Mutating a minibinder against a cold-shock DNA-binding family protein

The starting design was a 77-residue minibinder that laid its fourth helix against a mostly helical face of the target, a Nostocales protein of the cold-shock DNA-binding family. All structures and outcomes here were computed, and none was measured.

Target sequence: MQTPLQVTFRNVQSSATVESKIREYVEKLNKLYNRITSCRVVVDLPHRNQNKGKLYHVQIDLTVPQGELVINRNPSQNQSHTNLYVALHDAFDIAKRQLISHLDMQRKV

Starting binder: SASIRRIRESFSFSDDPETERLLDDLERIMDIGERDPEAGLRALEDFRRRVEERPDSPDFEKLQLAFFEAWIEIDLS

Modelled complex:
């Protein structure tokens, strides 16, 4: 059974291709770590930056047995991204690293 | 691989010769990543930079999607 996944597009045209690739990555994470009970992703383009074009915001909420790991990448200095796929890549790389760190802390007793 | 074939099919009308070179390199990168994911991911960073150097390319968005798809294939292999 696939990990429950919700992908929400705000001010961005929804994309079945993007959602399918997000699902593929979440399933790879869960096969490896087996601790994700659900995942919620919000992709937002709240306003265009008139000097730099599009600035994407990506939020990832991972639900694990003992709580939530929240990756909230608001547009900020080095976290603002003008390309959707780069923004998603960077957000999921952070989510992966935070999941690994969370699991390592639980194993060190 | 089947993943690179699917990716190339989305570029069926491109006349940009740099796009073809980038897709050839992406195929090589994916082959590298199958055997050595860390090496594949390093090479993929170079691919990303080459795509970003040409934001006015008619294939810019498709190449950024290709980067994302390749990354998903290689990472956690």
């Amino acid at each position: 059974m696939q990990t429950p996944l919700q992908v929400t597009f705000r001010n961005v045209q929804s994309s079945a291709t993007v959602e399918s690739k997000i699902r593929e990555y979440v399933e790879k994470l869960n096969k490896l770590y087996n601790r994700i009970t659900s995942c919620r992703v919000v992709v937002d383009l709240p306003h265009r930056n008139q000097n730099k074009g599009k600035l994407y915001h990506v939020q990832i909420d991972l639900t694990v047995p003992q709580g939530e790991l929240v990756i909230n990448r608001n547009p900020s200095q080095n976290q603002s991204h003008t390309n959707l796929y780069v923004a998603l890549h960077d957000a999921f790389d952070i989510a992966k690293r935070q999941l690994i760190s969370h699991l390592d802390m639980q194993r060190k007793v | 691989s089947a993943s690179i074939r699917r990716i190339r099919e989305s570029f069926s009308f491109s006349d940009d010769p740099e796009t073809e070179r980038l897709l050839d390199d992406l195929e090589r990168i994916m082959d590298i990543g199958e055997r050595d994911p860390e090496a594949g991911l390093r090479a993929l960073e170079d691919f990303r930079r080459r795509v970003e150097e040409r934001p006015d390319s008619p294939d810019f968005e498709k190449l950024q999607l290709a980067f994302f798809e390749a990354w998903i294939e290689i990472d956690l292999s």

The binder's Phe68, Trp71, Ile72 and Leu76 lay along a surface formed by target residues including Lys21, Tyr25, Leu29, Tyr85, Leu88 and His89. Binder Asp75 formed a salt bridge with target Lys96, and binder Arg48, from the third helix, formed another with target Asp90. Each step mutated the binder and was compared with the working design, the best up to that point.

Step 1. With p.Leu76Val, predicted affinity decreased sharply. Leu76 had rested against target Tyr25, Lys28, Leu29 and Lys96, whereas the variant could not be placed reliably on the target. Valine is shorter and less suited to a helix, and probably could not fill this site.

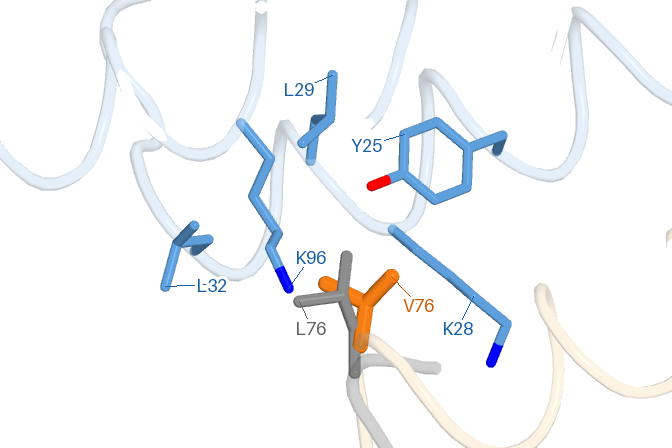
p.Leu76Val beside target Tyr25, Lys28 and Leu29, with the old side chain gray, the new one orange and target residues blue. The close-ups each come from a single predicted structure, whose polar contacts are dashed; some don't hold up in repeat predictions, and the text doesn't count them.

Step 2. The pair p.Phe67Trp/p.Glu69Gln strengthened the modelled interaction and became the working design. Phe67 had contacted only target His89, while the larger tryptophan also reached Tyr85 and Val86. Gln69 kept the glutamate's contact with target Lys21 and hydrogen-bonded to both Lys21 and Glu24, as an amide can by accepting and donating. Either mutation could have outweighed the loss of the Arg48 salt bridge and of Trp71's contact with target Phe92.

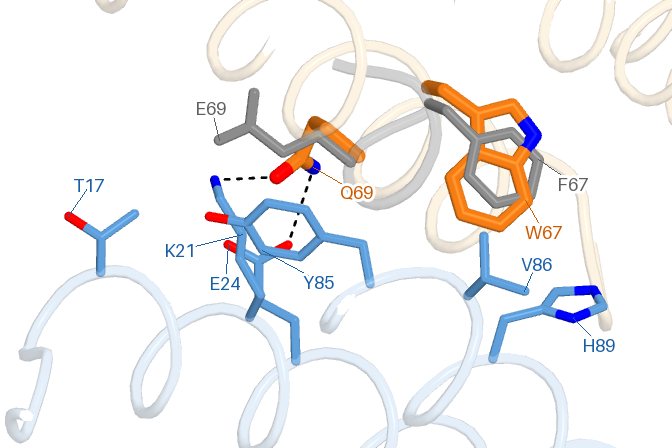
p.Phe67Trp/p.Glu69Gln with target Lys21, Glu24, Tyr85, Val86 and His89.

Step 3. The mutations p.Ile72Asp/p.Leu76Asp were predicted to be severely damaging. Ile72 had lain against target Lys21, Glu24 and Tyr25, and Leu76 against Tyr25 and its neighbours; no dependable binding mode remained. Despite the nearby lysines, short carboxylates probably made poor substitutes for hydrocarbon cover over the tyrosine.

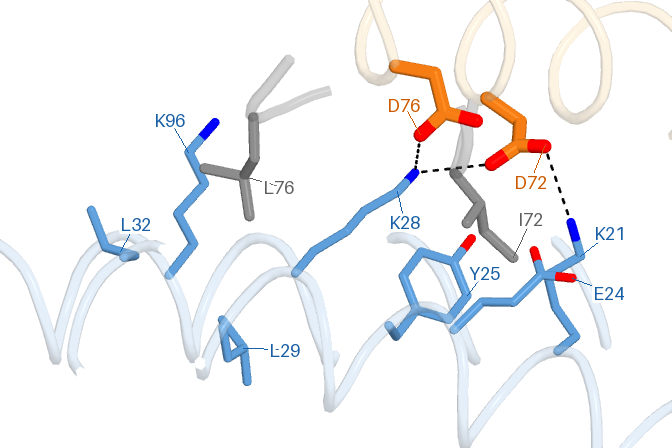
p.Ile72Asp/p.Leu76Asp with target Lys21, Glu24, Tyr25, Lys28 and Leu29.

Step 4. The p.Trp71Thr variant was expected to be a much weaker binder. Trp71 had spanned target Tyr25 and His89, and with threonine the position of the binder became uncertain. A small polar side chain presumably left a gap between these rings.

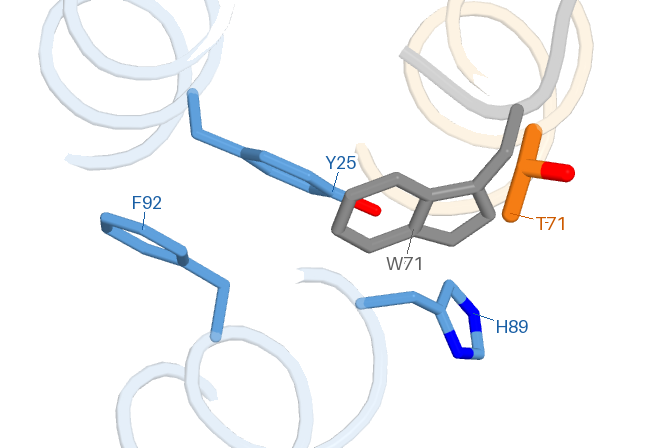
p.Trp71Thr with target Tyr25, His89 and Phe92.

Step 5. Introducing p.Asp75Trp/p.Leu76Trp made the modelled interaction far weaker. No trustworthy complex emerged. The pair removed the aspartate's hydrogen bond to target Tyr25 and salt bridge to Lys96, and two indoles may have crowded the space around the former Leu76. Their separate effects were unresolved.

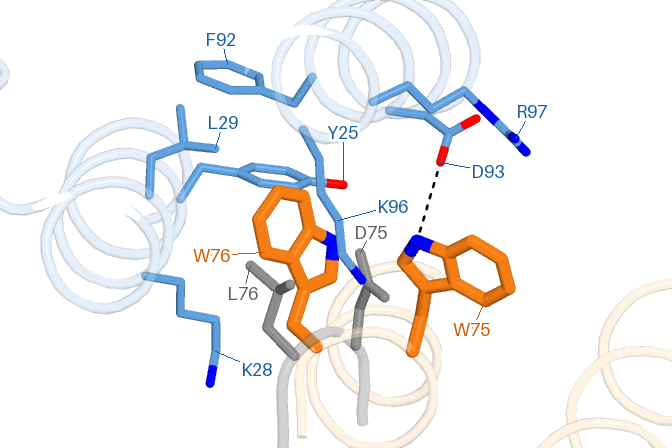
p.Asp75Trp/p.Leu76Trp with target Tyr25, Leu29, Asp93 and Lys96.

Step 6. Predicted affinity decreased steeply with p.Gln69Glu/p.Asp75Gly. The variant had no well-defined placement. Glutamate restored a negative charge near target Glu24, but the starting design had accommodated that. Suspicion therefore fell more on glycine, which cannot pair with target Lys96 and tends to loosen helices.

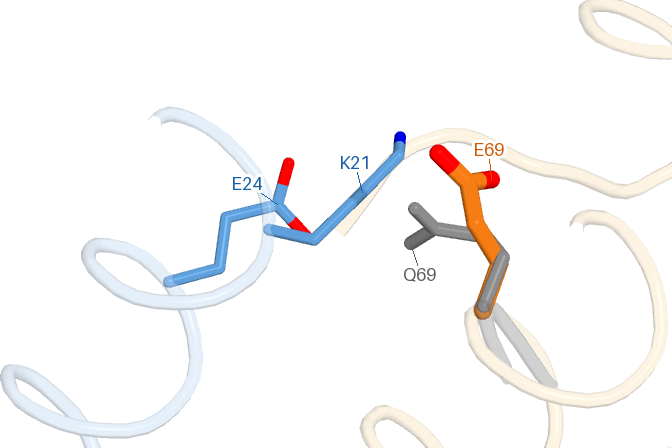
p.Gln69Glu with target Lys21 and Glu24, the variant laid onto the earlier design's pose.

Step 7. On its own, p.Leu76Phe was predicted to be damaging. Phenylalanine met the same target residues as leucine: Tyr25, Lys28, Leu29 and Lys96. Nearby contacts shifted, however, with binder Gln69 and Ile72 no longer packing against target Lys21. The ring may have nudged the helix out of its preferred seat.

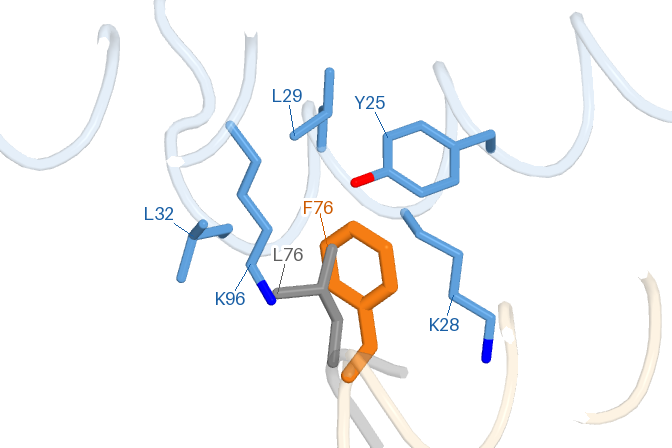
p.Leu76Phe with target Tyr25, Lys28, Leu29 and Lys96.

Step 8. Predicted affinity increased with p.Phe60Tyr, which was carried forward. Phe60 had made no lasting contact, whereas tyrosine grazed Asn83 in a target loop, and binder Glu61 gained a hydrogen bond to that asparagine. A hydroxyl plausibly suited this polar edge, although the direct contact was slim.

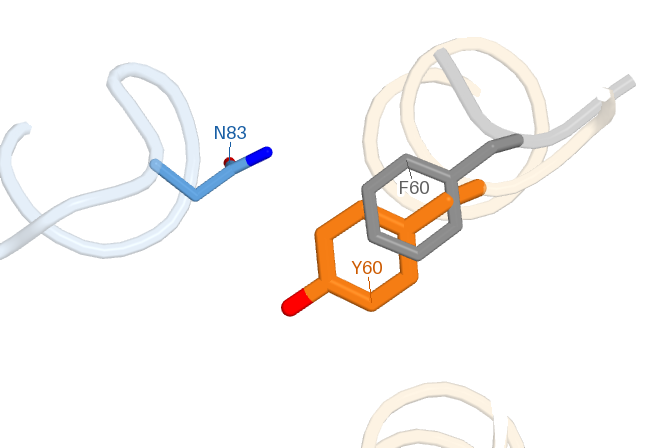
p.Phe60Tyr with target Asn83.

Step 9. Combining p.Arg48Met/p.Gln69Asn gave a design expected to be a weaker binder. Methionine only brushed target Val86, as arginine had. Asn69 kept the hydrogen bond to target Lys21 but lost the one to Glu24, perhaps for lack of reach. At target Asn83, binder Gln64 replaced Glu61 as the hydrogen-bond partner, so the shorter amide was only one possible cause.

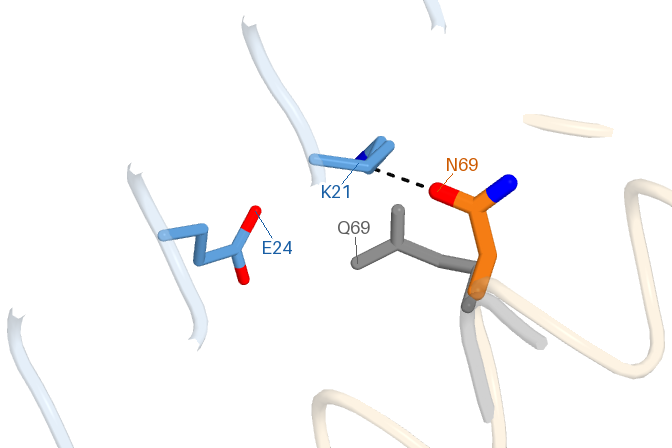
p.Gln69Asn with target Lys21 and Glu24.

Step 10. The modelled interaction got much weaker with p.Leu65Tyr/p.Leu76Tyr. Tyr65 retained leucine's contacts with target Thr17, Lys21 and Tyr85. Tyr76 gained a hydrogen bond to target Tyr25 but lost Leu29, and binder Gln69 and Ile72 again stopped packing against Lys21. The resemblance to step 7 suggested that a ring fitted poorly at 76, though Tyr65 may have contributed.

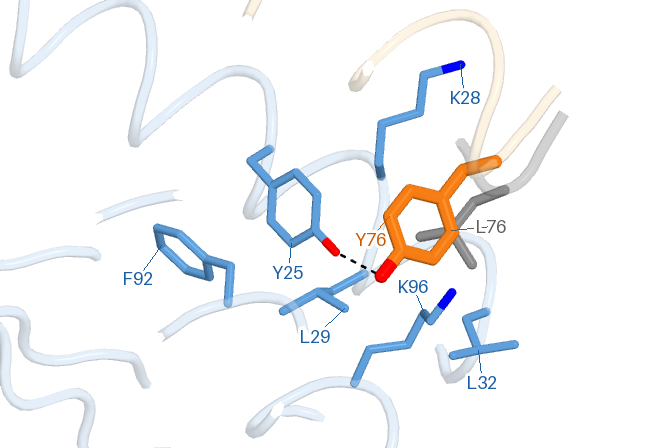
p.Leu76Tyr with target Tyr25, Lys28, Leu29 and Lys96.

Step 11. The pair p.Gln64Ser/p.Ile72Met was predicted to be advantageous and joined the working design. Gln64 had leaned on target Asn83; serine hydrogen-bonded to it and contacted Tyr85. Binder Tyr60 also bonded to Asn83, in place of Glu61. Met72 kept isoleucine's packing against target Lys21, Glu24 and Tyr25 and extended it to Lys28, while Leu76 reached Leu32. Flexible methionine probably suited the hydrocarbon stems of those charged residues, but the gain could not be divided between the mutations.

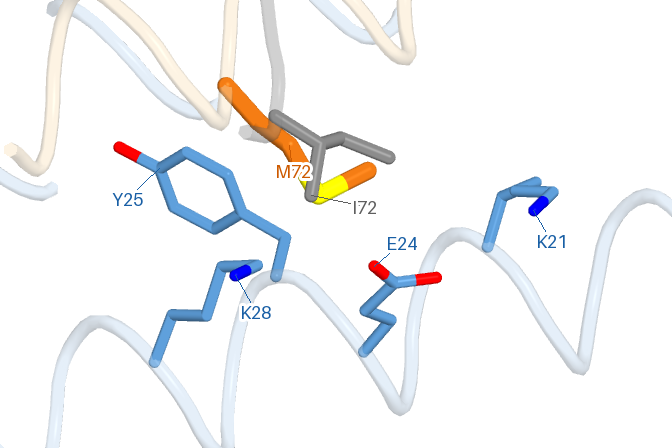
p.Ile72Met with target Lys21, Glu24, Tyr25 and Lys28.

Step 12. For p.Phe68Leu/p.Met72His, predicted affinity decreased greatly. Phe68 had nestled among target Lys21, Tyr85, Leu88 and His89, with Met72 covering the adjoining surface. The variant found no convincing position, perhaps because leucine underfilled the first site, because a rigid polar ring mismatched the second, or both.

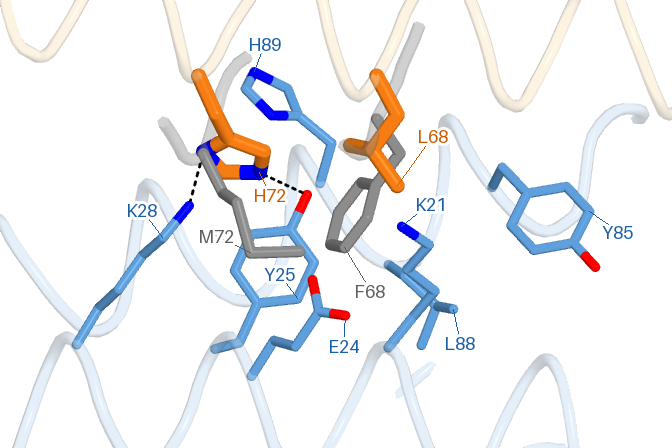
p.Phe68Leu/p.Met72His with target Lys21, Tyr25, Tyr85, Leu88 and His89.

Step 13. With p.Arg48Ser/p.Leu65Lys, the modelled interaction got weaker. Serine gave up arginine's contact with target Val86. Lys65 kept leucine's contact with target Tyr85 and added Thr17, but may have brought a positive charge uncomfortably near Lys21. Other contacts were gained, including a hydrogen bond from binder Glu52 to target Asn83, so the cause remained unclear.

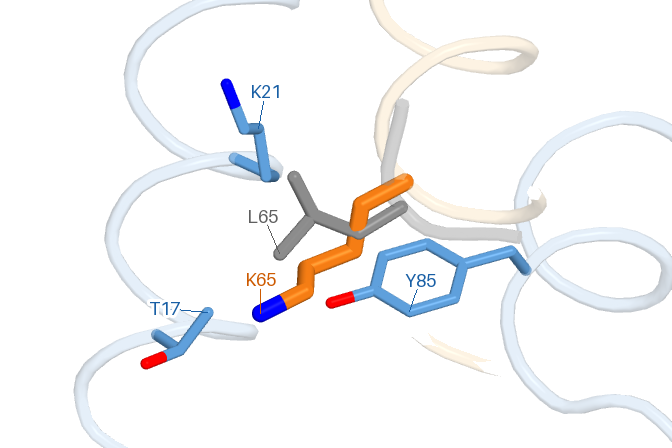
p.Leu65Lys with target Thr17, Lys21 and Tyr85.

Step 14. Predicted affinity decreased with p.Trp71Phe. Phenylalanine still touched target Tyr25 and His89, but binder Leu76 lost its contact with target Leu29. Taken with the larger penalty for threonine, this suggested that an aromatic ring preserved the binding mode and the full indole supported it best.

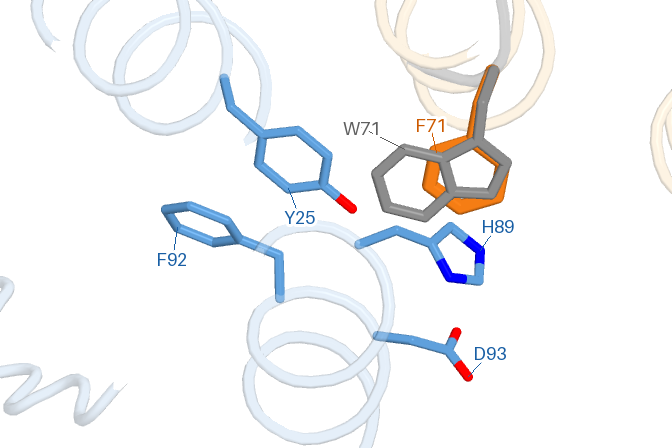
p.Trp71Phe with target Tyr25, His89 and Phe92.

Step 15. The mutation p.Glu61Ala was predicted to be tolerated, with essentially no change, and was not retained. Both side chains merely skimmed target Tyr85. Binder Trp71 picked up contacts with target Phe92 and Asp93 without evident benefit. Having already lost its bond to Asn83, the glutamate apparently contributed little.

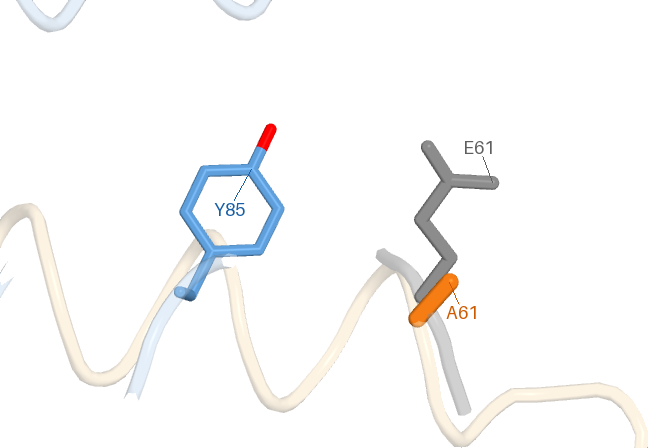
p.Glu61Ala with target Tyr85.

Step 16. A weaker binder was expected from p.Met72Gln. Glutamine stayed against target Glu24 and Tyr25 and hydrogen-bonded to the Tyr25 backbone, but lost methionine's contacts with Lys21 and Lys28. Since the two side chains are similar in length, the site seemed to value nonpolar packing above an extra hydrogen bond.

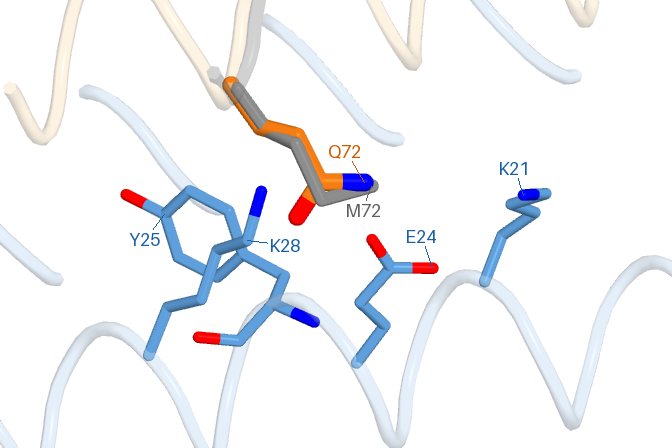
p.Met72Gln with target Lys21, Glu24, Tyr25 and Lys28.

Step 17. The combination p.Glu52Arg/p.Leu76Tyr was predicted to be highly damaging. Position 52 traded marginal contacts with target Asn83 and Val86 for an equally faint one with Ser80. Tyr76 kept only target Lys28, losing Tyr25, Leu29 and Leu32, and binder Tyr60 lost its bond to Asn83. Poor fit at 76 was again the likelier cause, though it was not isolated.

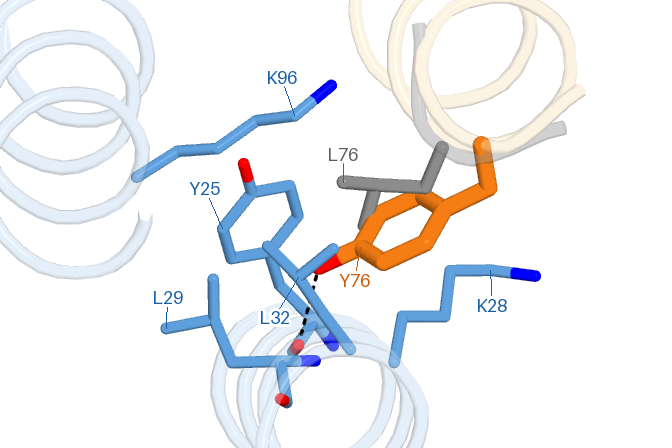
p.Leu76Tyr with target Tyr25, Lys28, Leu29 and Leu32.

The best design overall came from step 11 and carried p.Phe60Tyr/p.Gln64Ser/p.Phe67Trp/p.Glu69Gln/p.Ile72Met. It was expected to be a much stronger binder than the starting design, and its interface was modelled with confidence.

Final binder: SASIRRIRESFSFSDDPETERLLDDLERIMDIGERDPEAGLRALEDFRRRVEERPDSPDYEKLSLAWFQAWMEIDLS

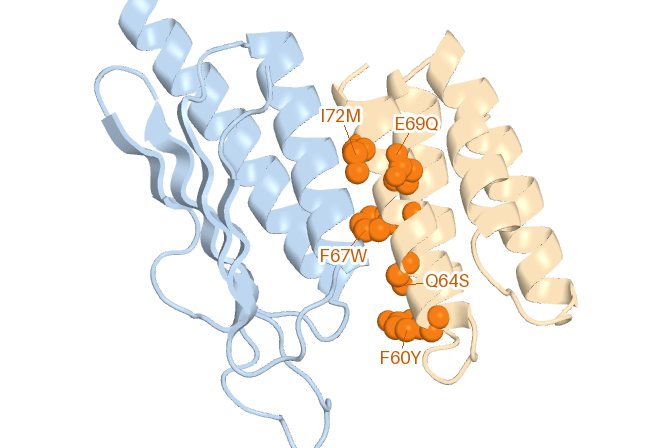
The final complex, with the target pale blue, the binder pale orange and side chains that differ from the start as orange spheres.

The predictions favored a helix presenting a closely fitted nonpolar face to this target. Its core was tryptophan at 71 across target Tyr25 and His89, leucine at 76 against Tyr25, Leu29 and Leu32, and methionine at 72 between Lys21 and Lys28. Phe68 and Trp67 covered the region around target Tyr85 and His89, although neither was tested alone. At the rim, the favored design offered hydroxyls at 60 and 64 to target Asn83, glutamine at 69 to Lys21 and Glu24, and aspartate at 75 to Lys96; the side chain at 61 mattered little. The predictions argued against shrinking 71, making 72 polar, or putting smaller, charged or aromatic residues at 76, and, less directly, against replacing Phe68 or Asp75.